# Antibody contacts on a glutaredoxin domain

The target is a glutaredoxin domain-containing protein from sulfur-oxidizing symbionts.

Target sequence: MNGQEEKTAKVVIYTTQQCKHCRQAKAWLKQHGVPFLDFDVGKPNKIQKKFFSIGGRSVPMFVVGEQQLTGFNPNKLKDFLSRSGLIPSPR

Starting antibody Fv, numbered sequentially along each chain: VH: EVQLVESGGGLVQPDGSLRLSCAVSGYSDIDRLWVNWIRQTPGKGLEWVASVRYKGYARYNPSVKGRITISRDGSKNTFYLQMNSLRAEDTAVYYCAKLNFDDDAFYLDVWGQGTLVTVSS VL: DIQLTQSPSSLSASVGDRVTITCRASKSVSFLGKNFLNWYQQKPGRAPKLLIYAASNLQSGVPSRFSGSGSGTHFTLTISSLQPEDFATYYCQQSLDTPLTFGQGTKVEIK

Co-folded model of the target and the binder:
Amino acid sequence: MNGQEEKTAKVVIYTTQQCKHCRQAKAWLKQHGVPFLDFDVGKPNKIQKKFFSIGGRSVPMFVVGEQQLTGFNPNKLKDFLSRSGLIPSPR
Amino acid sequence: EVQLVESGGGLVQPDGSLRLSCAVSGYSDIDRLWVNWIRQTPGKGLEWVASVRYKGYARYNPSVKGRITISRDGSKNTFYLQMNSLRAEDTAVYYCAKLNFDDDAFYLDVWGQGTLVTVSS
Amino acid sequence: DIQLTQSPSSLSASVGDRVTITCRASKSVSFLGKNFLNWYQQKPGRAPKLLIYAASNLQSGVPSRFSGSGSGTHFTLTISSLQPEDFATYYCQQSLDTPLTFGQGTKVEIK
Repeated sequence: MNGQEEKTAKVVIYTTQQCKHCRQAKAWLKQHGVPFLDFDVGKPNKIQKKFFSIGGRSVPMFVVGEQQLTGFNPNKLKDFLSRSGLIPSPR
Repeated sequence: EVQLVESGGGLVQPDGSLRLSCAVSGYSDIDRLWVNWIRQTPGKGLEWVASVRYKGYARYNPSVKGRITISRDGSKNTFYLQMNSLRAEDTAVYYCAKLNFDDDAFYLDVWGQGTLVTVSS
Repeated sequence: DIQLTQSPSSLSASVGDRVTITCRASKSVSFLGKNFLNWYQQKPGRAPKLLIYAASNLQSGVPSRFSGSGSGTHFTLTISSLQPEDFATYYCQQSLDTPLTFGQGTKVEIK
């Protein structure tokens, strides 16, 4: 099964305005040249409904194609993104 | 001020090959840079060909299936587009354009001047 | 694939006229309140130049007579007072899904 999709050049990050780890995550993504879209899930609207519908419980949450990662840990995020080709592989 | 300059276009026989180059200047963080290859014909207008991260991952339009790839070997600050098994429909002006992904948007903010590829019988 | 259709395909107008160009998408190019539609200007023999990104944001250095609006499947580019240098072809482009796609273009000619 090919786990990589034609649309995997983009990262969706779900955040709230009061989230320190979300700000750190976005800064990390910019520093590493990763295109991303930021969706604020702090209000009860279509964005929040979508977030819950895909299993969202806490922020930040990263989505690339069908894959998800919750929480900001630089090492886990780096591994998550390199598998999709969004950052260079080592060597 | 970022500048992109394409080169490598020219006249080629059907089923031939060409390697296009996109040289980047005025940008210090090229390891973070994405460019898009866009081609233009009078009949089909503007068509996206590929998105390429510097020395990294690439995405291709299905319409160029298996005939166009990237080359990671070459000069610093240069993106490449390897074109193989060329057909008449590949005749176009080829542009490279810088992807900007700030402000929760994706758009092509800087374009090169283009290089002409002509596939003749 | 998301197809973009521009209207009109061409137009002639006088200096000072208000010009409106529409772009219709076969599927929504909006996602969770964000619009993934851009506008480019291309003069003969030149590369396209970005005018508007994300439907309504004016690119730096672009004259304020250019504006964009719309969401979902329907978008417009407006030139509030046409100038001689606005003779060009205008393209919309969606960046929501690959393949990235462009409208067929709208050629604006000055009378």

All structures and outcomes here come from computation, so a better or worse design reflects a predicted interface, not a measured affinity.

## The surfaces around P35 and F39

The mutant H:R53Y/H:R59D/H:F106P is predicted to impair binding severely. (H: and L: mark the antibody's heavy and light chains; unprefixed residues belong to the target.) In the starting design, H:R53 hydrogen-bonds to the backbone of H32 and L86, H:R59 forms a salt bridge with E6, and H:F106 lies against K10, P35 and L37. The mutant cannot be placed reliably on the target. Aspartate might repel E6, and proline removes a broad aromatic surface, but these effects cannot be separated. The starting sequence remains the working design, the best so far.

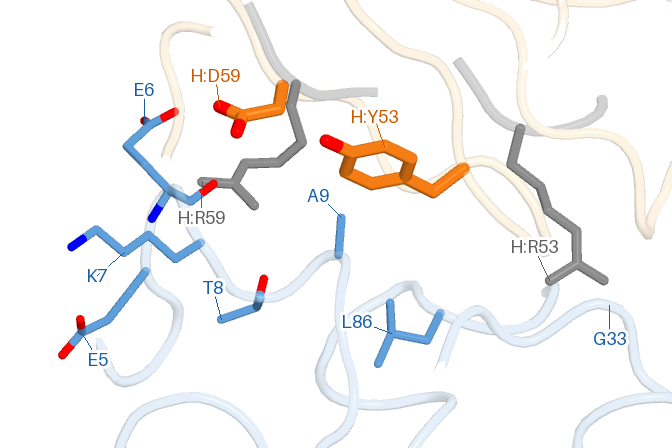
H:R53Y and H:R59D are overlaid on the earlier pose near E5, E6, G33 and L86, with old side chains gray, new ones orange and target residues blue. Each close-up shows one of several predicted models, with close polar atoms joined by dashes; the description keeps to bonds found in a majority of the models.

H:F106P/L:L32F also scores far below the working design and is dropped. L:L32, in CDR-L1, normally touches F39, I47 and K50, and a rigid ring may fit there less well than leucine. With no dependable pose that is conjecture, and the proline could account for the loss by itself.

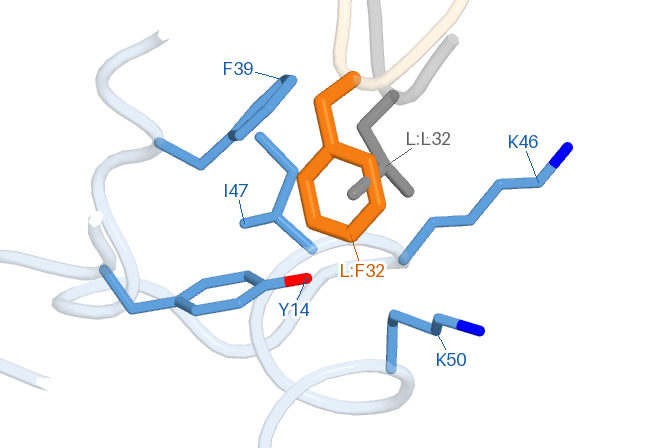
L:L32F is overlaid on the earlier pose beside F39, I47 and K50.

H:W34D/L:L32F is expected to be a much weaker binder and is set aside. H:W34, in CDR-H1, covers A9, P35 and L86 and hydrogen-bonds to the G33 backbone. A short, charged aspartate is a poor copy of that side chain, but the binding mode is uncertain, and the accompanying L:L32F prevents us from blaming position 34.

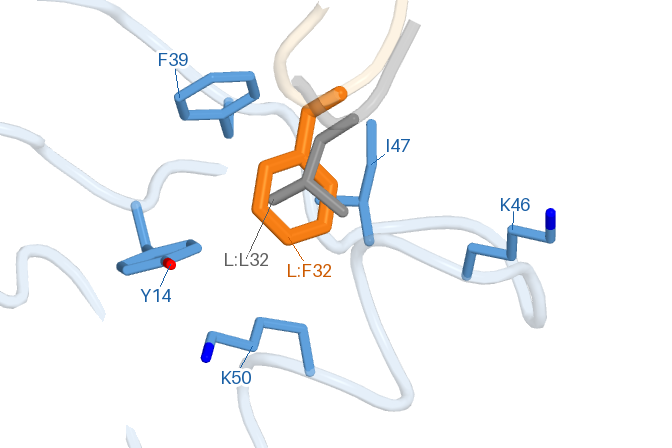
L:L32F, from the mutant with H:W34D, is laid onto the earlier pose near Y14, F39 and K50.

With H:Y57H/H:F106I, predicted binding is again badly impaired, and the working design stands. H:Y57 originally rests against G85; the mutant's contacts cannot be trusted. Isoleucine keeps position 106 hydrophobic, so the flat ring of phenylalanine may matter there, although the histidine could also be responsible.

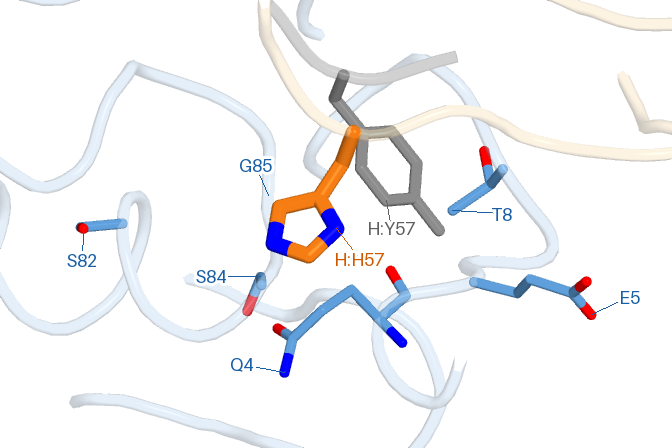
H:Y57H is shown with T8, S82, S84 and G85.

## The polar contacts at D38, K10 and K30

H:D104Y/L:F31M scores far below the working design and is discarded. H:D104, in CDR-H3, touches L37 and hydrogen-bonds to the D38 backbone, while L:F31 meets F39. No credible complex emerges. Tyrosine may be too large for a close backbone contact, or methionine may replace the aromatic contact poorly.

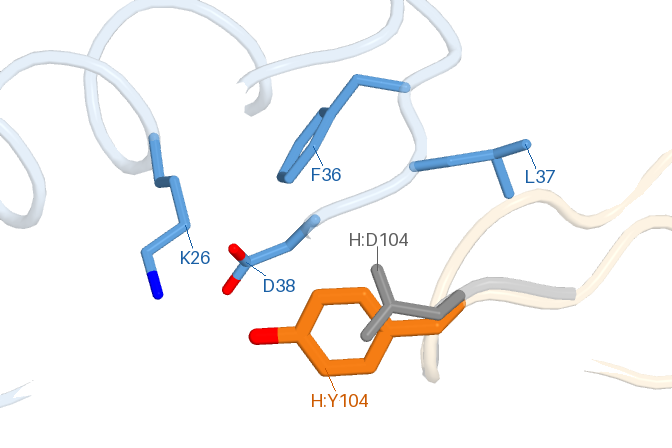
H:D104Y is overlaid on the earlier pose among K26, F36, L37 and D38.

H:D104N/L:L96E is predicted to improve binding. H:N104 keeps the L37 contact and the backbone hydrogen bond, and now also lies against D38. An amide of aspartate's size plausibly holds this spot without setting one negative charge near another. In CDR-L3, L:E96 retains its backbone hydrogen bond to K10 and adds a salt bridge with that lysine. Elsewhere H:Y54 reaches H32, while H:W34 and H:R53 lose their hydrogen bonds to G33 and H32, respectively. Both substitutions make chemical sense, though neither is tested alone, and both pass into the new working design.

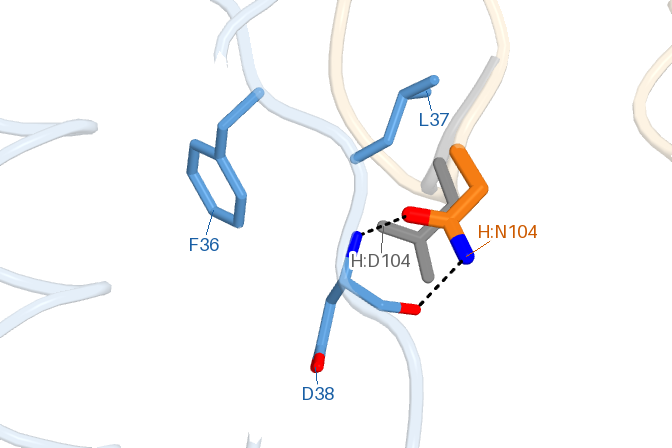
H:D104N is shown beside F36, L37 and D38.

H:W34D/H:R59D/H:D103R is expected to bind far more weakly and is not kept. In the working design, H:W34 touches P35, H:R59 touches E6, and H:D103 has no lasting partner. The mutant's position is unresolved. Both aspartates have appeared in heavy losses before, but always in company, and this result says little about the arginine.

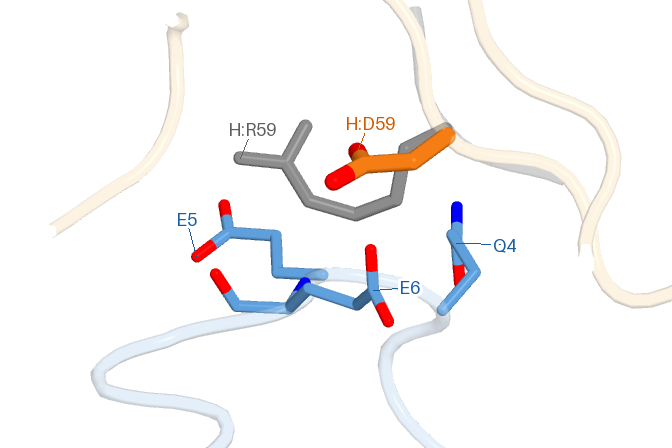
H:R59D is laid onto the earlier pose near Q4, E5 and E6.

H:D102T/H:D103E scores below the working design, which is retained. Neutral threonine gives up the salt bridge between H:D102 and K30, and H:E103, like the aspartate before it, finds no steady contact. The pose shifts, taking H:W34 and H:R53 off P35. Leaving K30 without its acidic partner is a plausible cause.

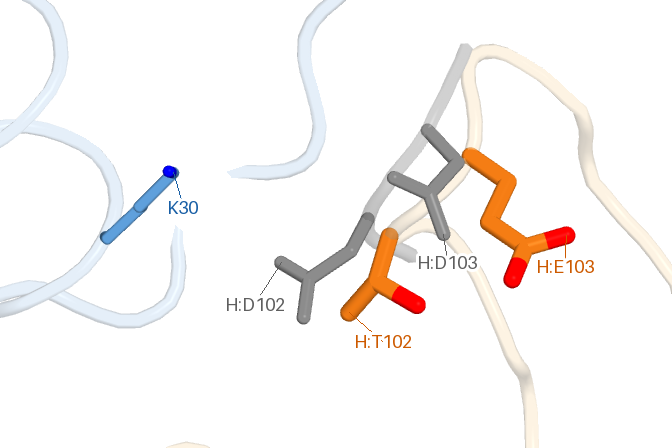
H:D102T and H:D103E are shown with K30.

## CDR-H2 and its neighbours

H:Y54L/L:L32M leaves predicted binding about the same. H:L54 loses the tyrosine's contact with H32 and only grazes P88. L:M32 stays on F39 and trades V12 for Y14, suggesting that this patch accepts a flexible hydrophobic chain. H:W34 and H:R53 recover their hydrogen bonds to G33 and H32, perhaps offsetting the loss. Neither substitution is adopted.

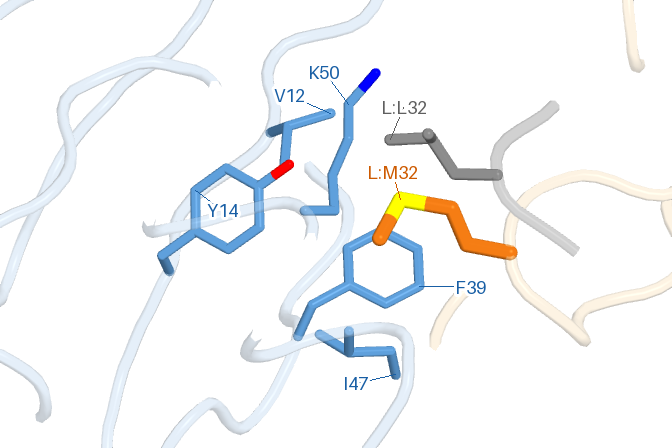
L:L32M is shown among V12, Y14, F39, I47 and K50.

H:Y54V/L:T98V likewise scores level with the working design and does not replace it. H:V54 makes no persistent contact. L:V98 lacks the hydroxyl of threonine, and the hydrogen bond to the E6 backbone gives way to contacts with K7 and T8. The same two heavy-chain hydrogen bonds return. Taken together, these two mutants suggest that the ring at H:54 is dispensable.

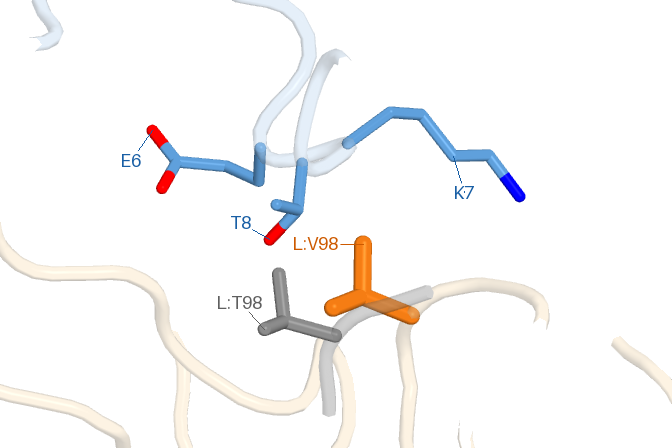
L:T98V is shown next to E6, K7 and T8.

H:R32I/H:R59Y is predicted to impair binding and is left behind. H:I32 touches H32 and G33 instead of Q31. H:Y59 keeps the E6 contact and adds a hydrogen bond to the G85 backbone, while H:R53 loses its hold on P35 and L86. Removing two positive charges may be unfavorable, particularly near E6, but the mixed gains and losses give no clear explanation.

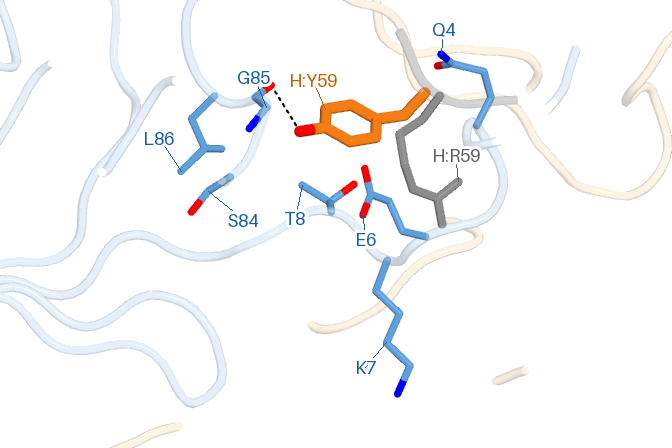
H:R59Y is shown near E6, G85 and L86, with the old binder laid onto the new pose.

## CDR-H3 and the flanking loops

H:W34E/H:D103E/L:F36L is expected to be a stronger binder. H:E34 only brushes P35, but H:L99 now meets that proline, and H:F101 and H:F106 both gain contact with the target's F36. H:E103 forms salt bridges with K26 and K30, as H:D102 lets go of K30. It also makes a backbone-to-backbone hydrogen bond with D38, despite the nearby like charge. L:L36 keeps L37 and releases K10.

The smaller residues at H:34 and L:36 may let CDR-H3 settle more closely. H:D103E made no contacts when paired with H:D102T, so its role depends on context. The tryptophan is evidently not essential, whatever went wrong in the aspartate mutants. All three substitutions enter the working design.

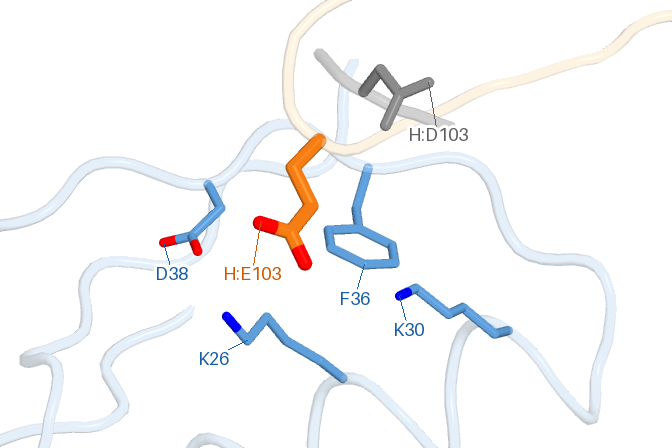
H:D103E is shown with K26, K30, F36 and D38.

H:R53K/L:F31Y/L:L36F scores below this working design and is not carried forward. H:K53 hydrogen-bonds to the H32 backbone in place of arginine's contact with P35. Where L:F31 spanned K10, V12, L37 and F39, tyrosine retains only F39, and the restored L:F36 touches L37 just as leucine did. The shrunken footprint at L:31 is a likely contributor, since a hydroxyl may sit poorly on this largely nonpolar patch.

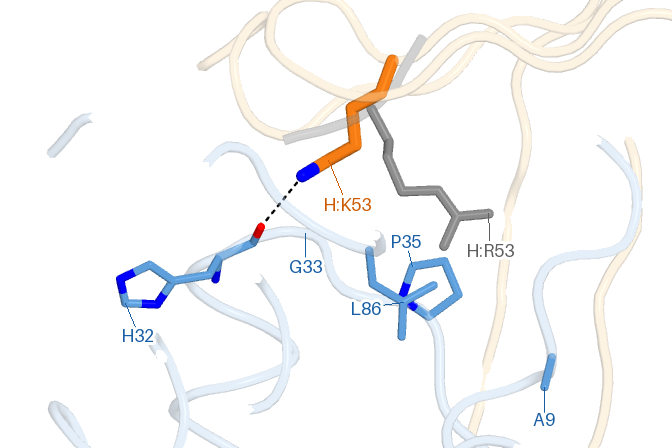
H:R53K is shown near H32, G33, P35 and L86.

Predicted binding is also impaired by H:F101Y/L:D97S, so the working design is unchanged. H:F101 lies across K30, G33, V34, P35 and F36, whereas tyrosine keeps only the last two. L:S97 loses the aspartate's hydrogen bond to T8. Again an added hydroxyl accompanies a smaller footprint, though the serine may share the cost.

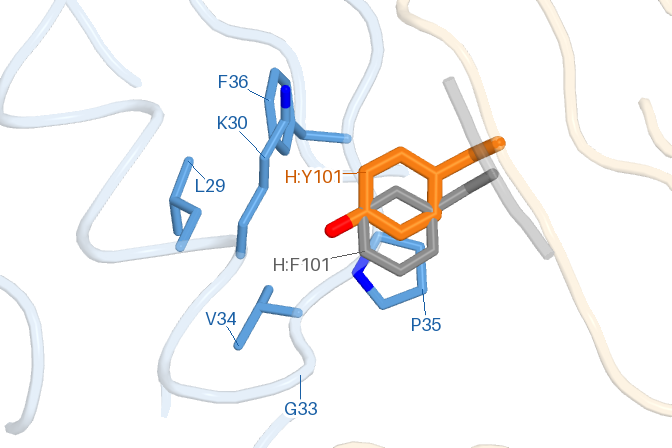
H:F101Y is shown with K30, G33, V34, P35 and F36.

H:Y60I/H:E103R is predicted to improve binding. H:Y60 made only a glancing contact with E6, and isoleucine has no stable one. H:R103 gives up all the glutamate's interactions, including both salt bridges, and gains no steady partner. Meanwhile H:N104 regains its hydrogen bond to the D38 backbone and L:L32 reaches Y14, although L:F31 and L:K34 leave L37. Relief of repulsion near D38 may help, but the contacts do not fully explain the gain. Both substitutions are kept.

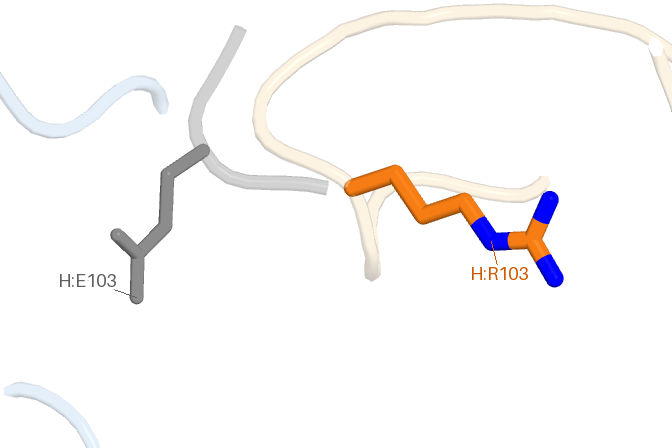
H:E103R is shown with the old binder laid onto the new pose and no target residue close enough to draw.

## The interface as a whole

That mutant is the best design overall. It scores far above the start, has a confidently predicted interface, and carries H:W34E/H:Y60I/H:D103R/H:D104N/L:F36L/L:L96E.

Final design: VH: EVQLVESGGGLVQPDGSLRLSCAVSGYSDIDRLEVNWIRQTPGKGLEWVASVRYKGYARINPSVKGRITISRDGSKNTFYLQMNSLRAEDTAVYYCAKLNFDRNAFYLDVWGQGTLVTVSS VL: DIQLTQSPSSLSASVGDRVTITCRASKSVSFLGKNLLNWYQQKPGRAPKLLIYAASNLQSGVPSRFSGSGSGTHFTLTISSLQPEDFATYYCQQSEDTPLTFGQGTKVEIK

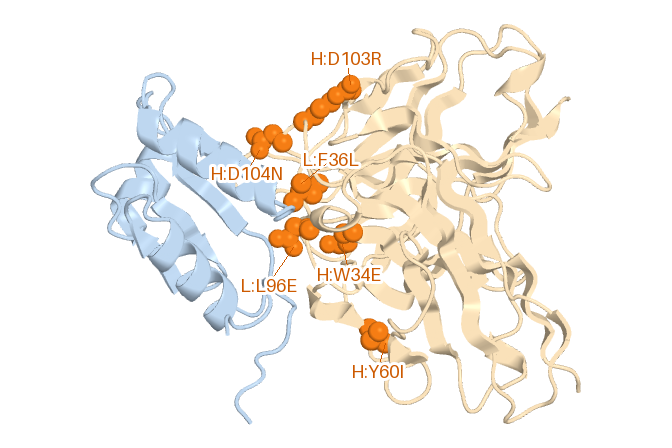
The final complex shows the target in pale blue and the binder in pale orange, with side chains that differ from the start as orange spheres.

The predictions favor a hydrophobic center over the target's G33 to L37 stretch, with phenylalanine at H:101 and H:106, supported by leucine at H:99 and L:36. The neighbouring patch around V12, Y14 and F39 suits phenylalanine at L:31 and leucine or methionine at L:32.

Around this center, they favor well-placed polar groups: an acid at L:96 for K10, another in CDR-H3 for K30 (finally H:D102), and a small neutral amide at H:104 beside D38. Arginines at H:32 and H:53 supply hydrogen bonds to the backbone from Q31 to G33. H:34 and H:54 need not be aromatic, and H:103 need not touch the target.

The changes to avoid, bearing in mind that each was tested only in combination, are removing the ring at H:106, adding a hydroxyl at H:101 or L:31, placing a bulky ring at H:104 or L:32, introducing aspartate at H:34 or H:59, and leaving K30 without an acidic partner.